# Nanobody variants against Vibrio TusB/DsrH

The site considered here, on the Vibrio sulfur relay protein TusB/DsrH, poses a mixed chemical problem. A loop with exposed backbone runs into a strand bearing both acidic and nonpolar side chains, with helices alongside. A binder has to cover this surface while compensating any polar groups that it takes out of water. All structures and binding effects described here come from computation, not experiment.

Target sequence: MLHIIKSVAALDDAMALYSEQDDVLLIEDAVYAANPQHKAFSKVKAPSVFALQSDIEARGMSNRISPSIEVIGYAGFVELTAKQAKSLTWD

Starting nanobody: EVQLVESGGGLVQPGRSLTLSCAASGFAVSDYRMGWYRQAPGKQRELVAAIRGEGPWYADSVKGRFTISRDNAKNSIYLQMNSLRPEDTALYYCAASEPETSGEKYWGQGTQVTVSS

Co-folded model of the target and the binder:
Amino acid sequence: MLHIIKSVAALDDAMALYSEQDDVLLIEDAVYAANPQHKAFSKVKAPSVFALQSDIEARGMSNRISPSIEVIGYAGFVELTAKQAKSLTWD
Amino acid sequence: EVQLVESGGGLVQPGRSLTLSCAASGFAVSDYRMGWYRQAPGKQRELVAAIRGEGPWYADSVKGRFTISRDNAKNSIYLQMNSLRPEDTALYYCAASEPETSGEKYWGQGTQVTVSS
Repeated sequence: MLHIIKSVAALDDAMALYSEQDDVLLIEDAVYAANPQHKAFSKVKAPSVFALQSDIEARGMSNRISPSIEVIGYAGFVELTAKQAKSLTWD
Repeated sequence: EVQLVESGGGLVQPGRSLTLSCAASGFAVSDYRMGWYRQAPGKQRELVAAIRGEGPWYADSVKGRFTISRDNAKNSIYLQMNSLRPEDTALYYCAASEPETSGEKYWGQGTQVTVSS
């Protein structure tokens, strides 16, 4: 399952339903949680976490993303949705 | 052609140290997200340490014991493993994530680390 998380506030609910086989994609304001200095970073404890490049750049965060999180473009977003048969969006 | 070649694994006693090396070719390690993963028998592969730019990240299970480093001149990354424990026994993989792509990841062949008395 792919969890598409659009806000920092939605992290708690999404991570409560997370399974080890699932992928997590941070988009929009949720990308702030990919910064290790953000207090919500500790909530992103999953083996497969991605963040969208365009949302990172739009927020001036290009050099603030934890190395634990993979940064992908829209091509990678499409491939995650194709890899996982089902997705849930969290806002 | 992207290639990653790990070395430095072996059999060591608990409490000892090892240094793993990963030599990269076909890209500059400074431009990629680089990581060390490990897979113990019957377990899923897990990220142990990663580096992007100058900032490292470590899994809680190894923080304070392992250090990832990068040598741009040798186009290599390293994992210094101190105070090794039996639970660190695994096949260790070097991985590189291409920037701004589908998240395509390149893997080395793996190097075995066995911690046993």

Residues are numbered sequentially along each chain, not by an antibody scheme. In the starting model, the binder's Arg33 (CDR1), Leu47 (framework), and Ala50, Arg52 and Trp57 (CDR2) gather around the target loop from Ile65 to Ile69. CDR3 meets target Gln53, Glu70 and Gly73. Each variant is made from, and compared with, the best design so far, called the reference.

## Arg33 to Glu

Binder Arg33 hydrogen-bonds to the backbone of target Pro67 and rests against target Glu70. Reversing its charge is predicted to destabilize the complex. No reliable pose emerges, but glutamate cannot donate that hydrogen bond and would probably repel Glu70.

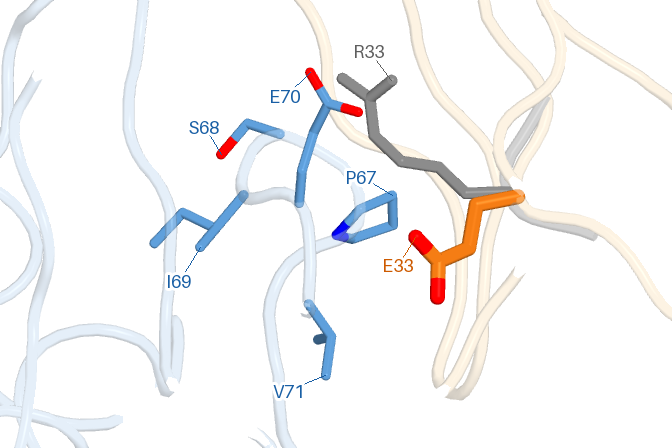
Arg33 to Glu, overlaid on the reference pose, with the old side chain gray, the new one orange and target residues Pro67 through Val71 blue. Each close-up shows one of several predicted models, with close polar atoms joined by dashes; the description keeps to bonds found in a majority of the models.

## Gly103 to Ile

In CDR3, binder Gly103 only grazes target Ile72. Isoleucine here is predicted to be deleterious. The variant cannot be placed on the target with confidence, so contacts do not explain the result in this background.

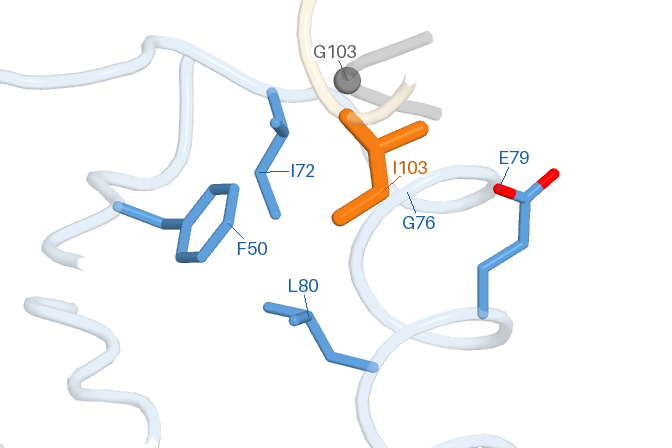
Gly103 to Ile, with target Phe50, Ile72, Gly76, Glu79 and Leu80.

## Pro56 to Ile

Binder Pro56, in CDR2, makes marginal contact with target Pro67. The edit to isoleucine is predicted to stabilize the complex and is carried forward.

Ile56 is just as peripheral as the proline. Elsewhere, binder Ser102 gains contact with target Ala75, and binder Glu100 no longer lies near the like charge of target Glu57. The benefit may be indirect, perhaps a shift in seating once the proline ring stops constraining the backbone.

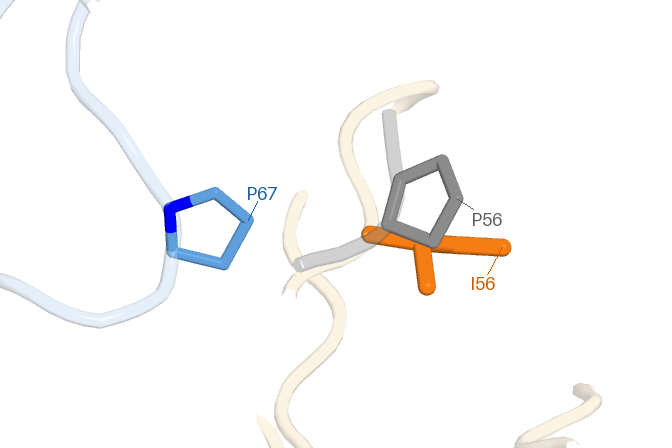
Pro56 to Ile, with target Pro67.

## Arg33 to Ser

In the new reference, binder Arg33 forms a salt bridge with target Glu70, packs against it and bonds to the target's Pro67 backbone. Shortening it to serine is predicted to be deleterious. Ser33 holds no steady contact, and binder Glu100 again approaches target Glu57. Serine probably lacks both the reach and the charge to replace arginine.

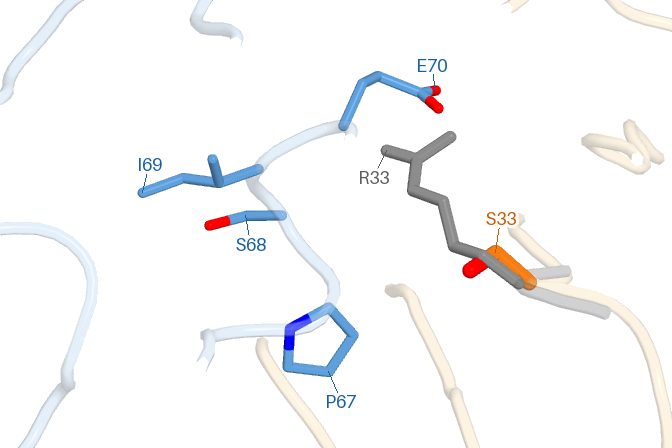
Arg33 to Ser, with target Pro67 through Glu70.

## Arg33 to Asn and Ile51 to Pro

This variant alters binder Arg33, the partner of target Pro67 and Glu70, together with CDR2 Ile51, which merely brushes Pro67. The pair is predicted to destabilize the complex strongly, and its pose is uncertain. Asparagine removes the positive charge, while proline could distort the backbone between binder Ala50 and Arg52. Their contributions cannot be separated.

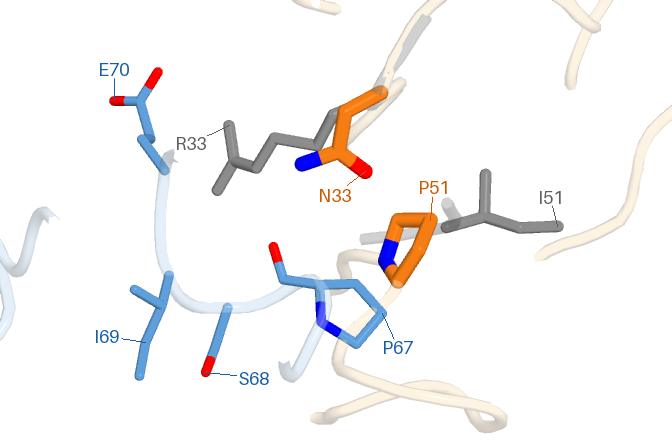
Arg33 to Asn and Ile51 to Pro, overlaid on the reference pose, with target Pro67 through Glu70.

## Ala50 to Ser

The methyl group of binder Ala50 sits against target Pro67. Adding a hydroxyl is predicted to be highly deleterious. With no dependable pose to inspect, one plausible reason is the cost of burying a polar group against the nonpolar proline ring.

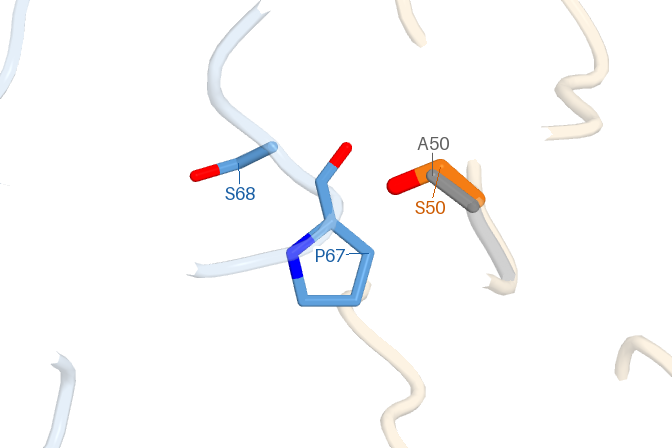
Ala50 to Ser, with target Pro67 and Ser68.

## Arg52 to Ile

Binder Arg52 hydrogen-bonds to the backbone of target Ile65, Ser66 and Ile69, and lies against target Ile65 and Pro67. Isoleucine is predicted to destabilize the complex severely. The binding geometry is unresolved, but a hydrocarbon side chain has no donors for backbone carbonyls, which likely accounts for the loss.

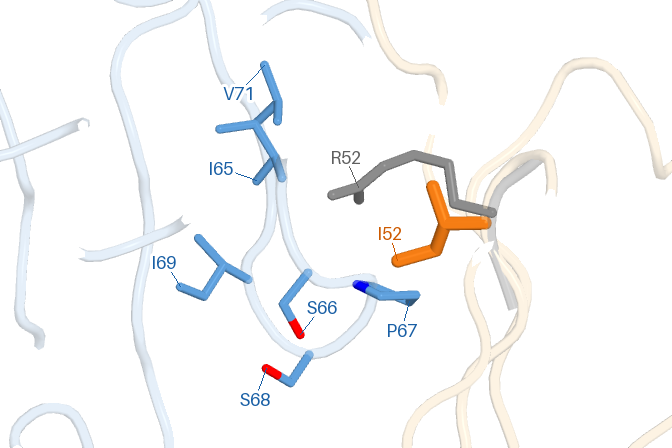
Arg52 to Ile, overlaid on the reference pose, with target Ile65 through Ile69 and Val71.

## Ala50 to Tyr

Here an aromatic ring replaces the binder methyl group that meets target Pro67. The predicted effect is strongly deleterious, and no trustworthy pose results. Tyrosine is probably too large for the space. Together with the serine variant, this suggests that the position needs to be both small and nonpolar.

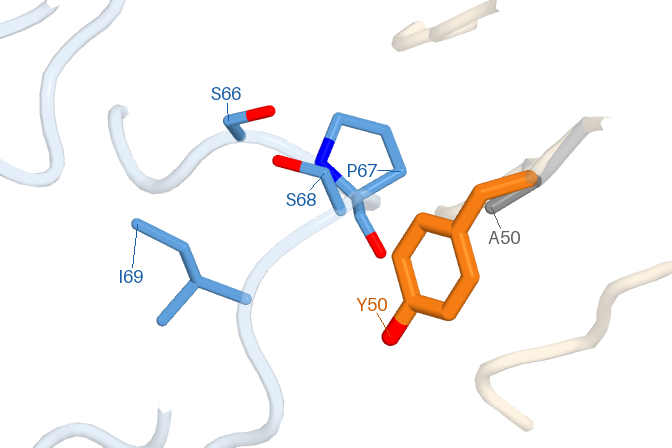
Ala50 to Tyr, overlaid on the reference pose, with target Ser66 through Ile69.

## Gly55 to Tyr and Ser97 to Asp

Binder Gly55, in CDR2, scarcely reaches target Pro67, while Ser97, in CDR3, hydrogen-bonds to target Glu70. Together the edits are predicted to destabilize the complex.

Tyr55 packs against target Pro36 and Pro67, but Asp97 puts a negative charge beside Glu70 in place of the hydrogen bond. Binder Ser102 also loses contact with target Ala75. Repulsion may outweigh the added packing, although neither edit is tested alone.

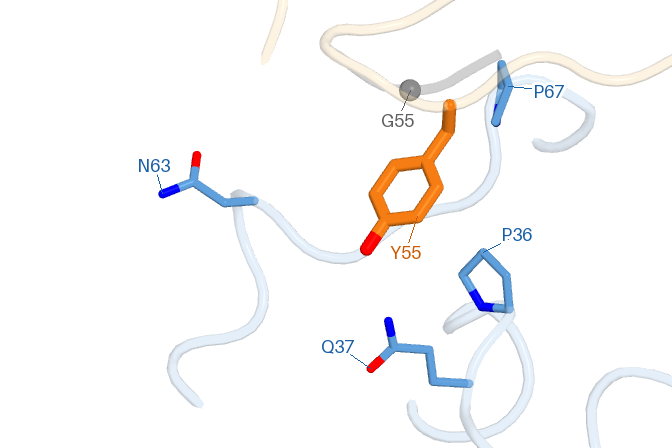
Gly55 to Tyr, with target Pro36, Gln37, Asn63 and Pro67.

## Gly55 to Ile

The same binder glycine, at the fringe of target Pro67, now becomes isoleucine with no accompanying edit. This is predicted to stabilize the complex greatly, and the variant becomes the reference.

Ile55 lies against target Arg64 and Pro67. Binder Arg33 shifts its packing from target Glu70 to Pro67, and binder Arg52 stops packing against target Ile65. The branched side chain likely helps by covering the proline ring and the aliphatic part of Arg64, which glycine leaves open.

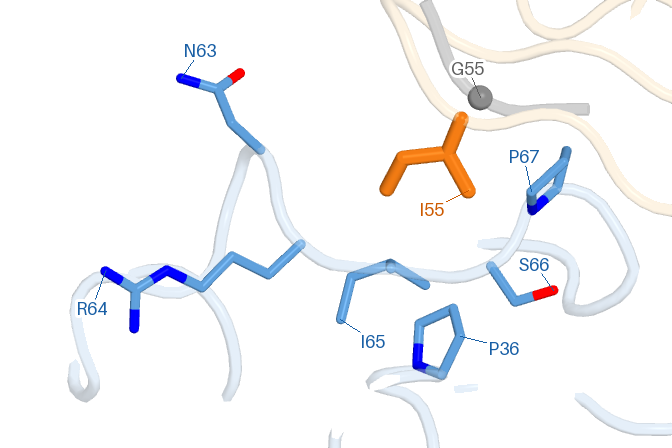
Gly55 to Ile, with target Pro36 and Asn63 through Pro67.

## Glu100 to Tyr

Binder Glu100, in CDR3, touches target Gln53 and sits near the like charge of target Glu57. Tyrosine is predicted to be neutral and is not kept. It preserves the Gln53 contact while removing the charge, which suggests that this repulsion costs little, perhaps because water screens it.

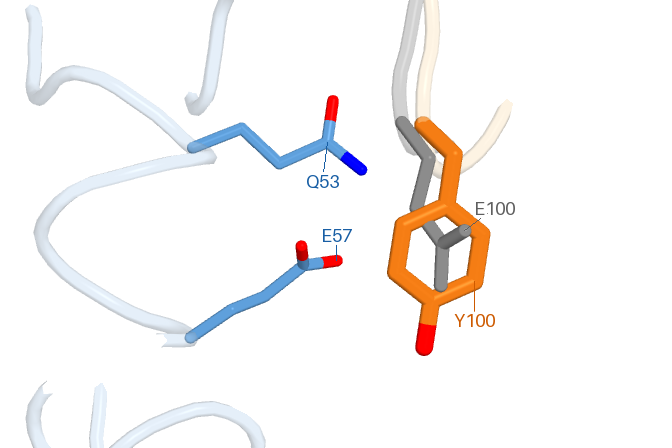
Glu100 to Tyr, with target Gln53 and Glu57.

## Ile55 to Arg

Binder Ile55 covers target Arg64 and Pro67. Exchanging it for arginine is predicted to be strongly deleterious. Arg55 retains both contacts and adds a hydrogen bond to the backbone of target Asn63, while the packing of binder Arg33 returns from Pro67 to target Glu70. The new bond probably cannot pay for partly burying a positive charge beside Arg64.

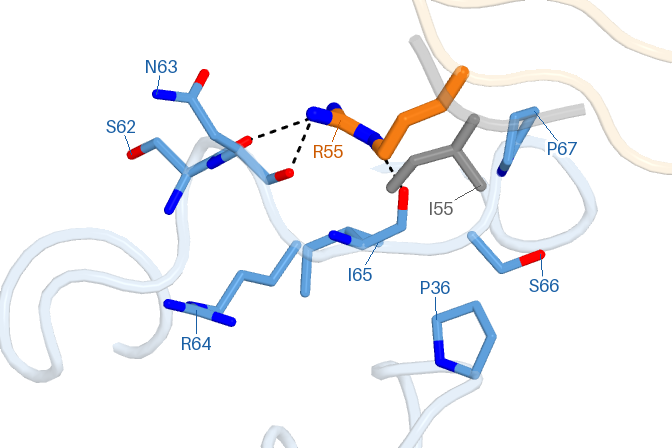
Ile55 to Arg, with target Pro36 and Ser62 through Pro67.

## Arg52 to Gly

This edit removes the binder side chain that bonds to the backbone of target Ile65, Ser66 and Ile69. A large destabilization is predicted.

Gly52 makes only glancing contact with target Pro67. Binder Arg33 also loses its Pro67 hydrogen bond and its salt bridge to target Glu70, and binder Ser97 loses its bond to Glu70. Arg52 may therefore help to align neighboring polar contacts, though glycine's flexibility could also contribute.

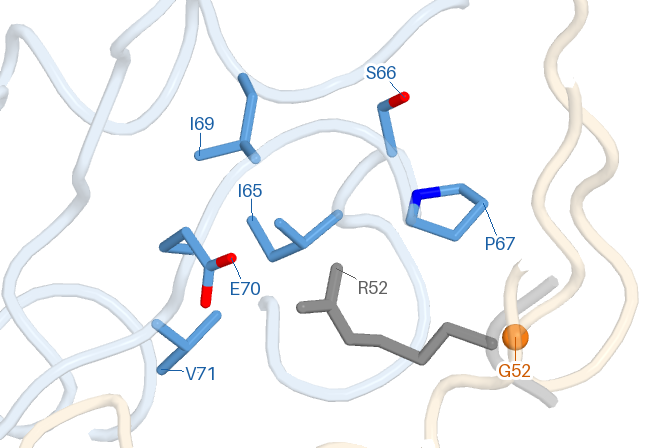
Arg52 to Gly, with target Ile65 through Pro67 and Ile69 through Val71.

## Thr101 to Leu and Lys105 to Tyr

In CDR3, binder Thr101 shares a backbone-to-backbone hydrogen bond with target Gly73, and binder Lys105 forms a salt bridge with target Glu70. Changing both is predicted to destabilize the complex strongly.

Leu101 lacks the Gly73 bond and only skims target Val71. Tyr105 contacts and hydrogen-bonds to Glu70, but binder Ser97 no longer bonds to it. Losing charge pairing at Glu70 is a plausible cause, although the variant does not isolate it.

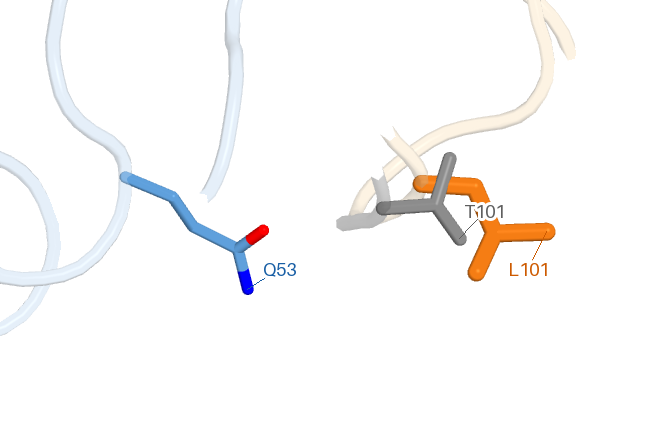
Thr101 to Leu, with target Gln53.

## Thr101 to Leu and Gly103 to Ile

Binder Thr101, bonded through its backbone to target Gly73, now changes along with binder Gly103, which lightly touches target Val71 and Ile72. The combination is predicted to be beneficial, and both edits enter the reference.

Leu101 keeps the backbone bond and packs against target Gln53, Val71, Ile72 and Gly73, while binder Glu100 leaves Gln53. Ile103 settles among target Phe50, Gly76, Glu79 and Leu80, with its backbone hydrogen-bonded to Glu79. Burial of this largely nonpolar surface probably supplies the gain.

Each edit also appears in an earlier, disfavored variant. The two may support each other, or Ile103 may depend on the CDR2 edits adopted since, so neither takes sole credit.

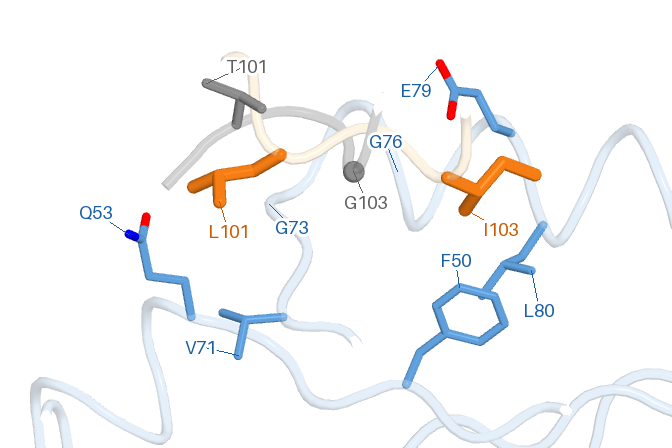
Thr101 to Leu and Gly103 to Ile, with target Phe50, Gln53, Val71, Gly73, Gly76, Glu79 and Leu80.

## Arg52 to Met

Binder Arg52 still bonds to the target loop's backbone and rests on target Pro67. Methionine, also long and flexible, is predicted to be highly deleterious. It makes none of those hydrogen bonds and hardly meets Pro67. As with isoleucine and glycine, the missing guanidinium group is the likely cause.

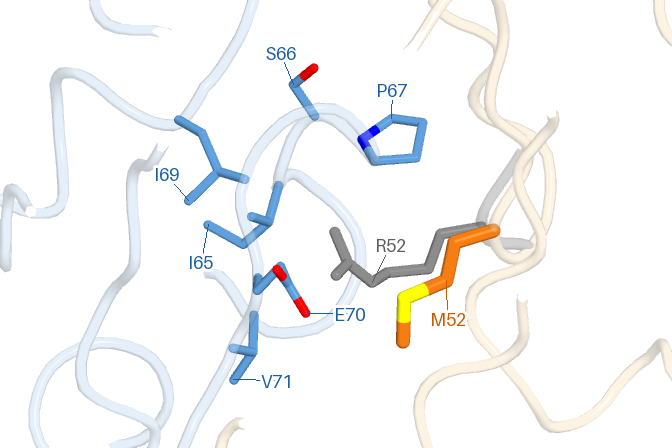
Arg52 to Met, with target Ile65 through Pro67 and Ile69 through Val71.

## Trp57 to Tyr

In the current reference, binder Trp57 spans target Phe41, Pro67 and Ser68. The smaller ring is predicted to destabilize the complex.

Tyr57 keeps the loop contacts but misses Phe41. In CDR3, Leu101 loses its packing against target Gln53, Val71 and Ile72, while binder Glu100 bonds to Gln53 and nears target Glu57. The broader indole may be needed to reach Phe41 and keep the binder seated.

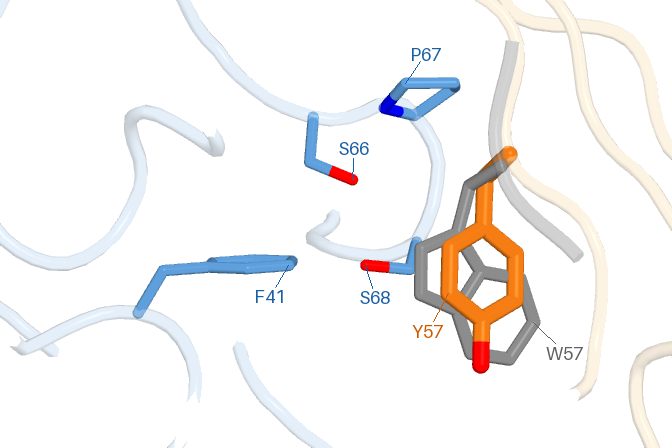
Trp57 to Tyr, with target Phe41, Ser66, Pro67 and Ser68.

## Ile103 to Asn

Binder Ile103 contacts target Phe50, Gly76, Glu79 and Leu80. Asparagine, similar in size but polar, is predicted to destabilize the complex greatly.

Asn103 touches only target Phe50 and Ile72, giving up the helix. Binder Leu101 also loses its packing against target Val71 and Ile72 and its bond to target Gly73. In this background, a nonpolar side chain at position 103 appears to hold the adjoining stretch of CDR3 in place.

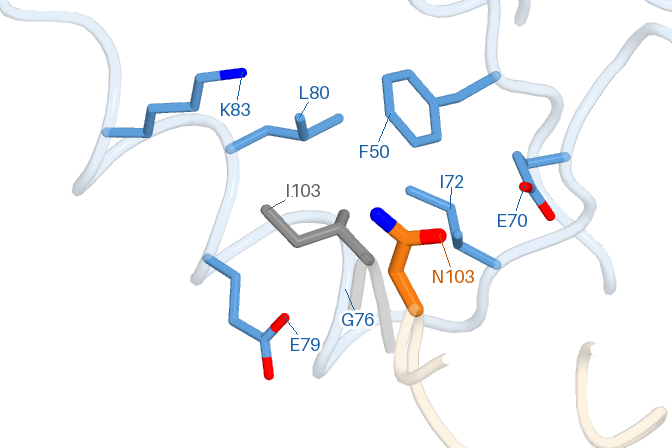
Ile103 to Asn, with target Phe50, Glu70, Ile72, Gly76, Glu79, Leu80 and Lys83.

## Ser97 to Thr

Binder Ser97 hydrogen-bonds to target Glu70, and threonine adds a methyl group beside its hydroxyl. The edit is predicted to be deleterious.

Thr97 keeps the bond and packs against Glu70. Binder Ile55 gains contact with target Ile65, and binder Glu100 with target Gln53, but binder Leu101 loses its packing against target Gln53, Val71 and Ile72. The extra methyl may nudge CDR3 out of its better fit.

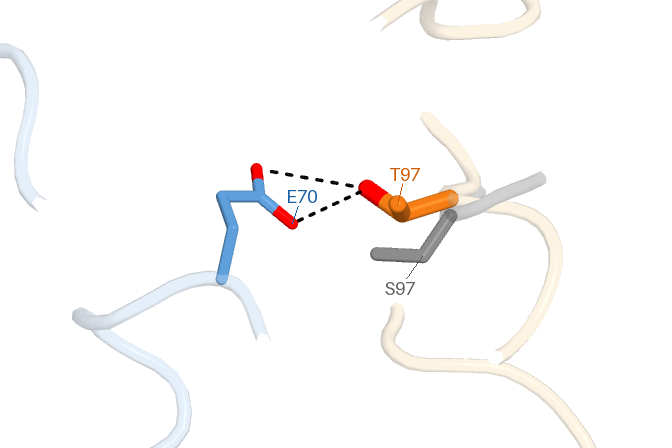
Ser97 to Thr, with target Glu70.

## Pro56 to Ile, Gly55 to Ile, Thr101 to Leu and Gly103 to Ile together

The best design overall carries these four edits. Its interface is modelled with confidence, and its complex is predicted to be far more stable than that of the starting nanobody.

Final sequence: EVQLVESGGGLVQPGRSLTLSCAASGFAVSDYRMGWYRQAPGKQRELVAAIRGEIIWYADSVKGRFTISRDNAKNSIYLQMNSLRPEDTALYYCAASEPELSIEKYWGQGTQVTVSS

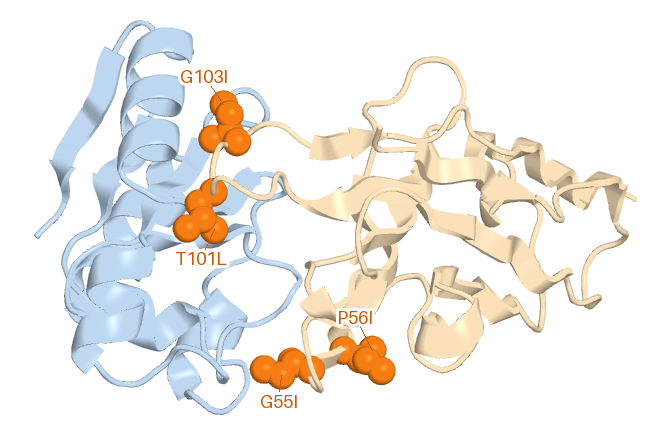
The whole final complex, with the target pale blue, the binder pale orange and the side chains that differ from the start as orange spheres.

## What this target wants from a binder

The predictions favor a binder that satisfies the target loop's backbone while surrounding its Pro67 with nonpolar surface. Binder Arg52 and Arg33 supply the hydrogen bonds, and every variant that replaces either fares worse. Around them, the preferred binder residues are a small alanine at 50, a branched hydrophobic side chain at 55 and a broad tryptophan at 57. Isoleucine is favored over proline at 56, apparently indirectly.

At target Glu70, the models favor the positive charges of binder Arg33 and Lys105 and the compact hydroxyl of binder Ser97, although Lys105 is only changed as part of a pair. Binder Leu101 and Ile103 are favored together, extending nonpolar contact across the target's strand and adjacent helix while keeping the backbone bond to target Gly73. Binder position 100 accepts either glutamate or tyrosine.

The predictions argue against acidic residues near target Glu70 and a positive charge beside target Arg64. On the binder, they also disfavor polar side chains at 50 or 103 and added bulk at 50 or 97.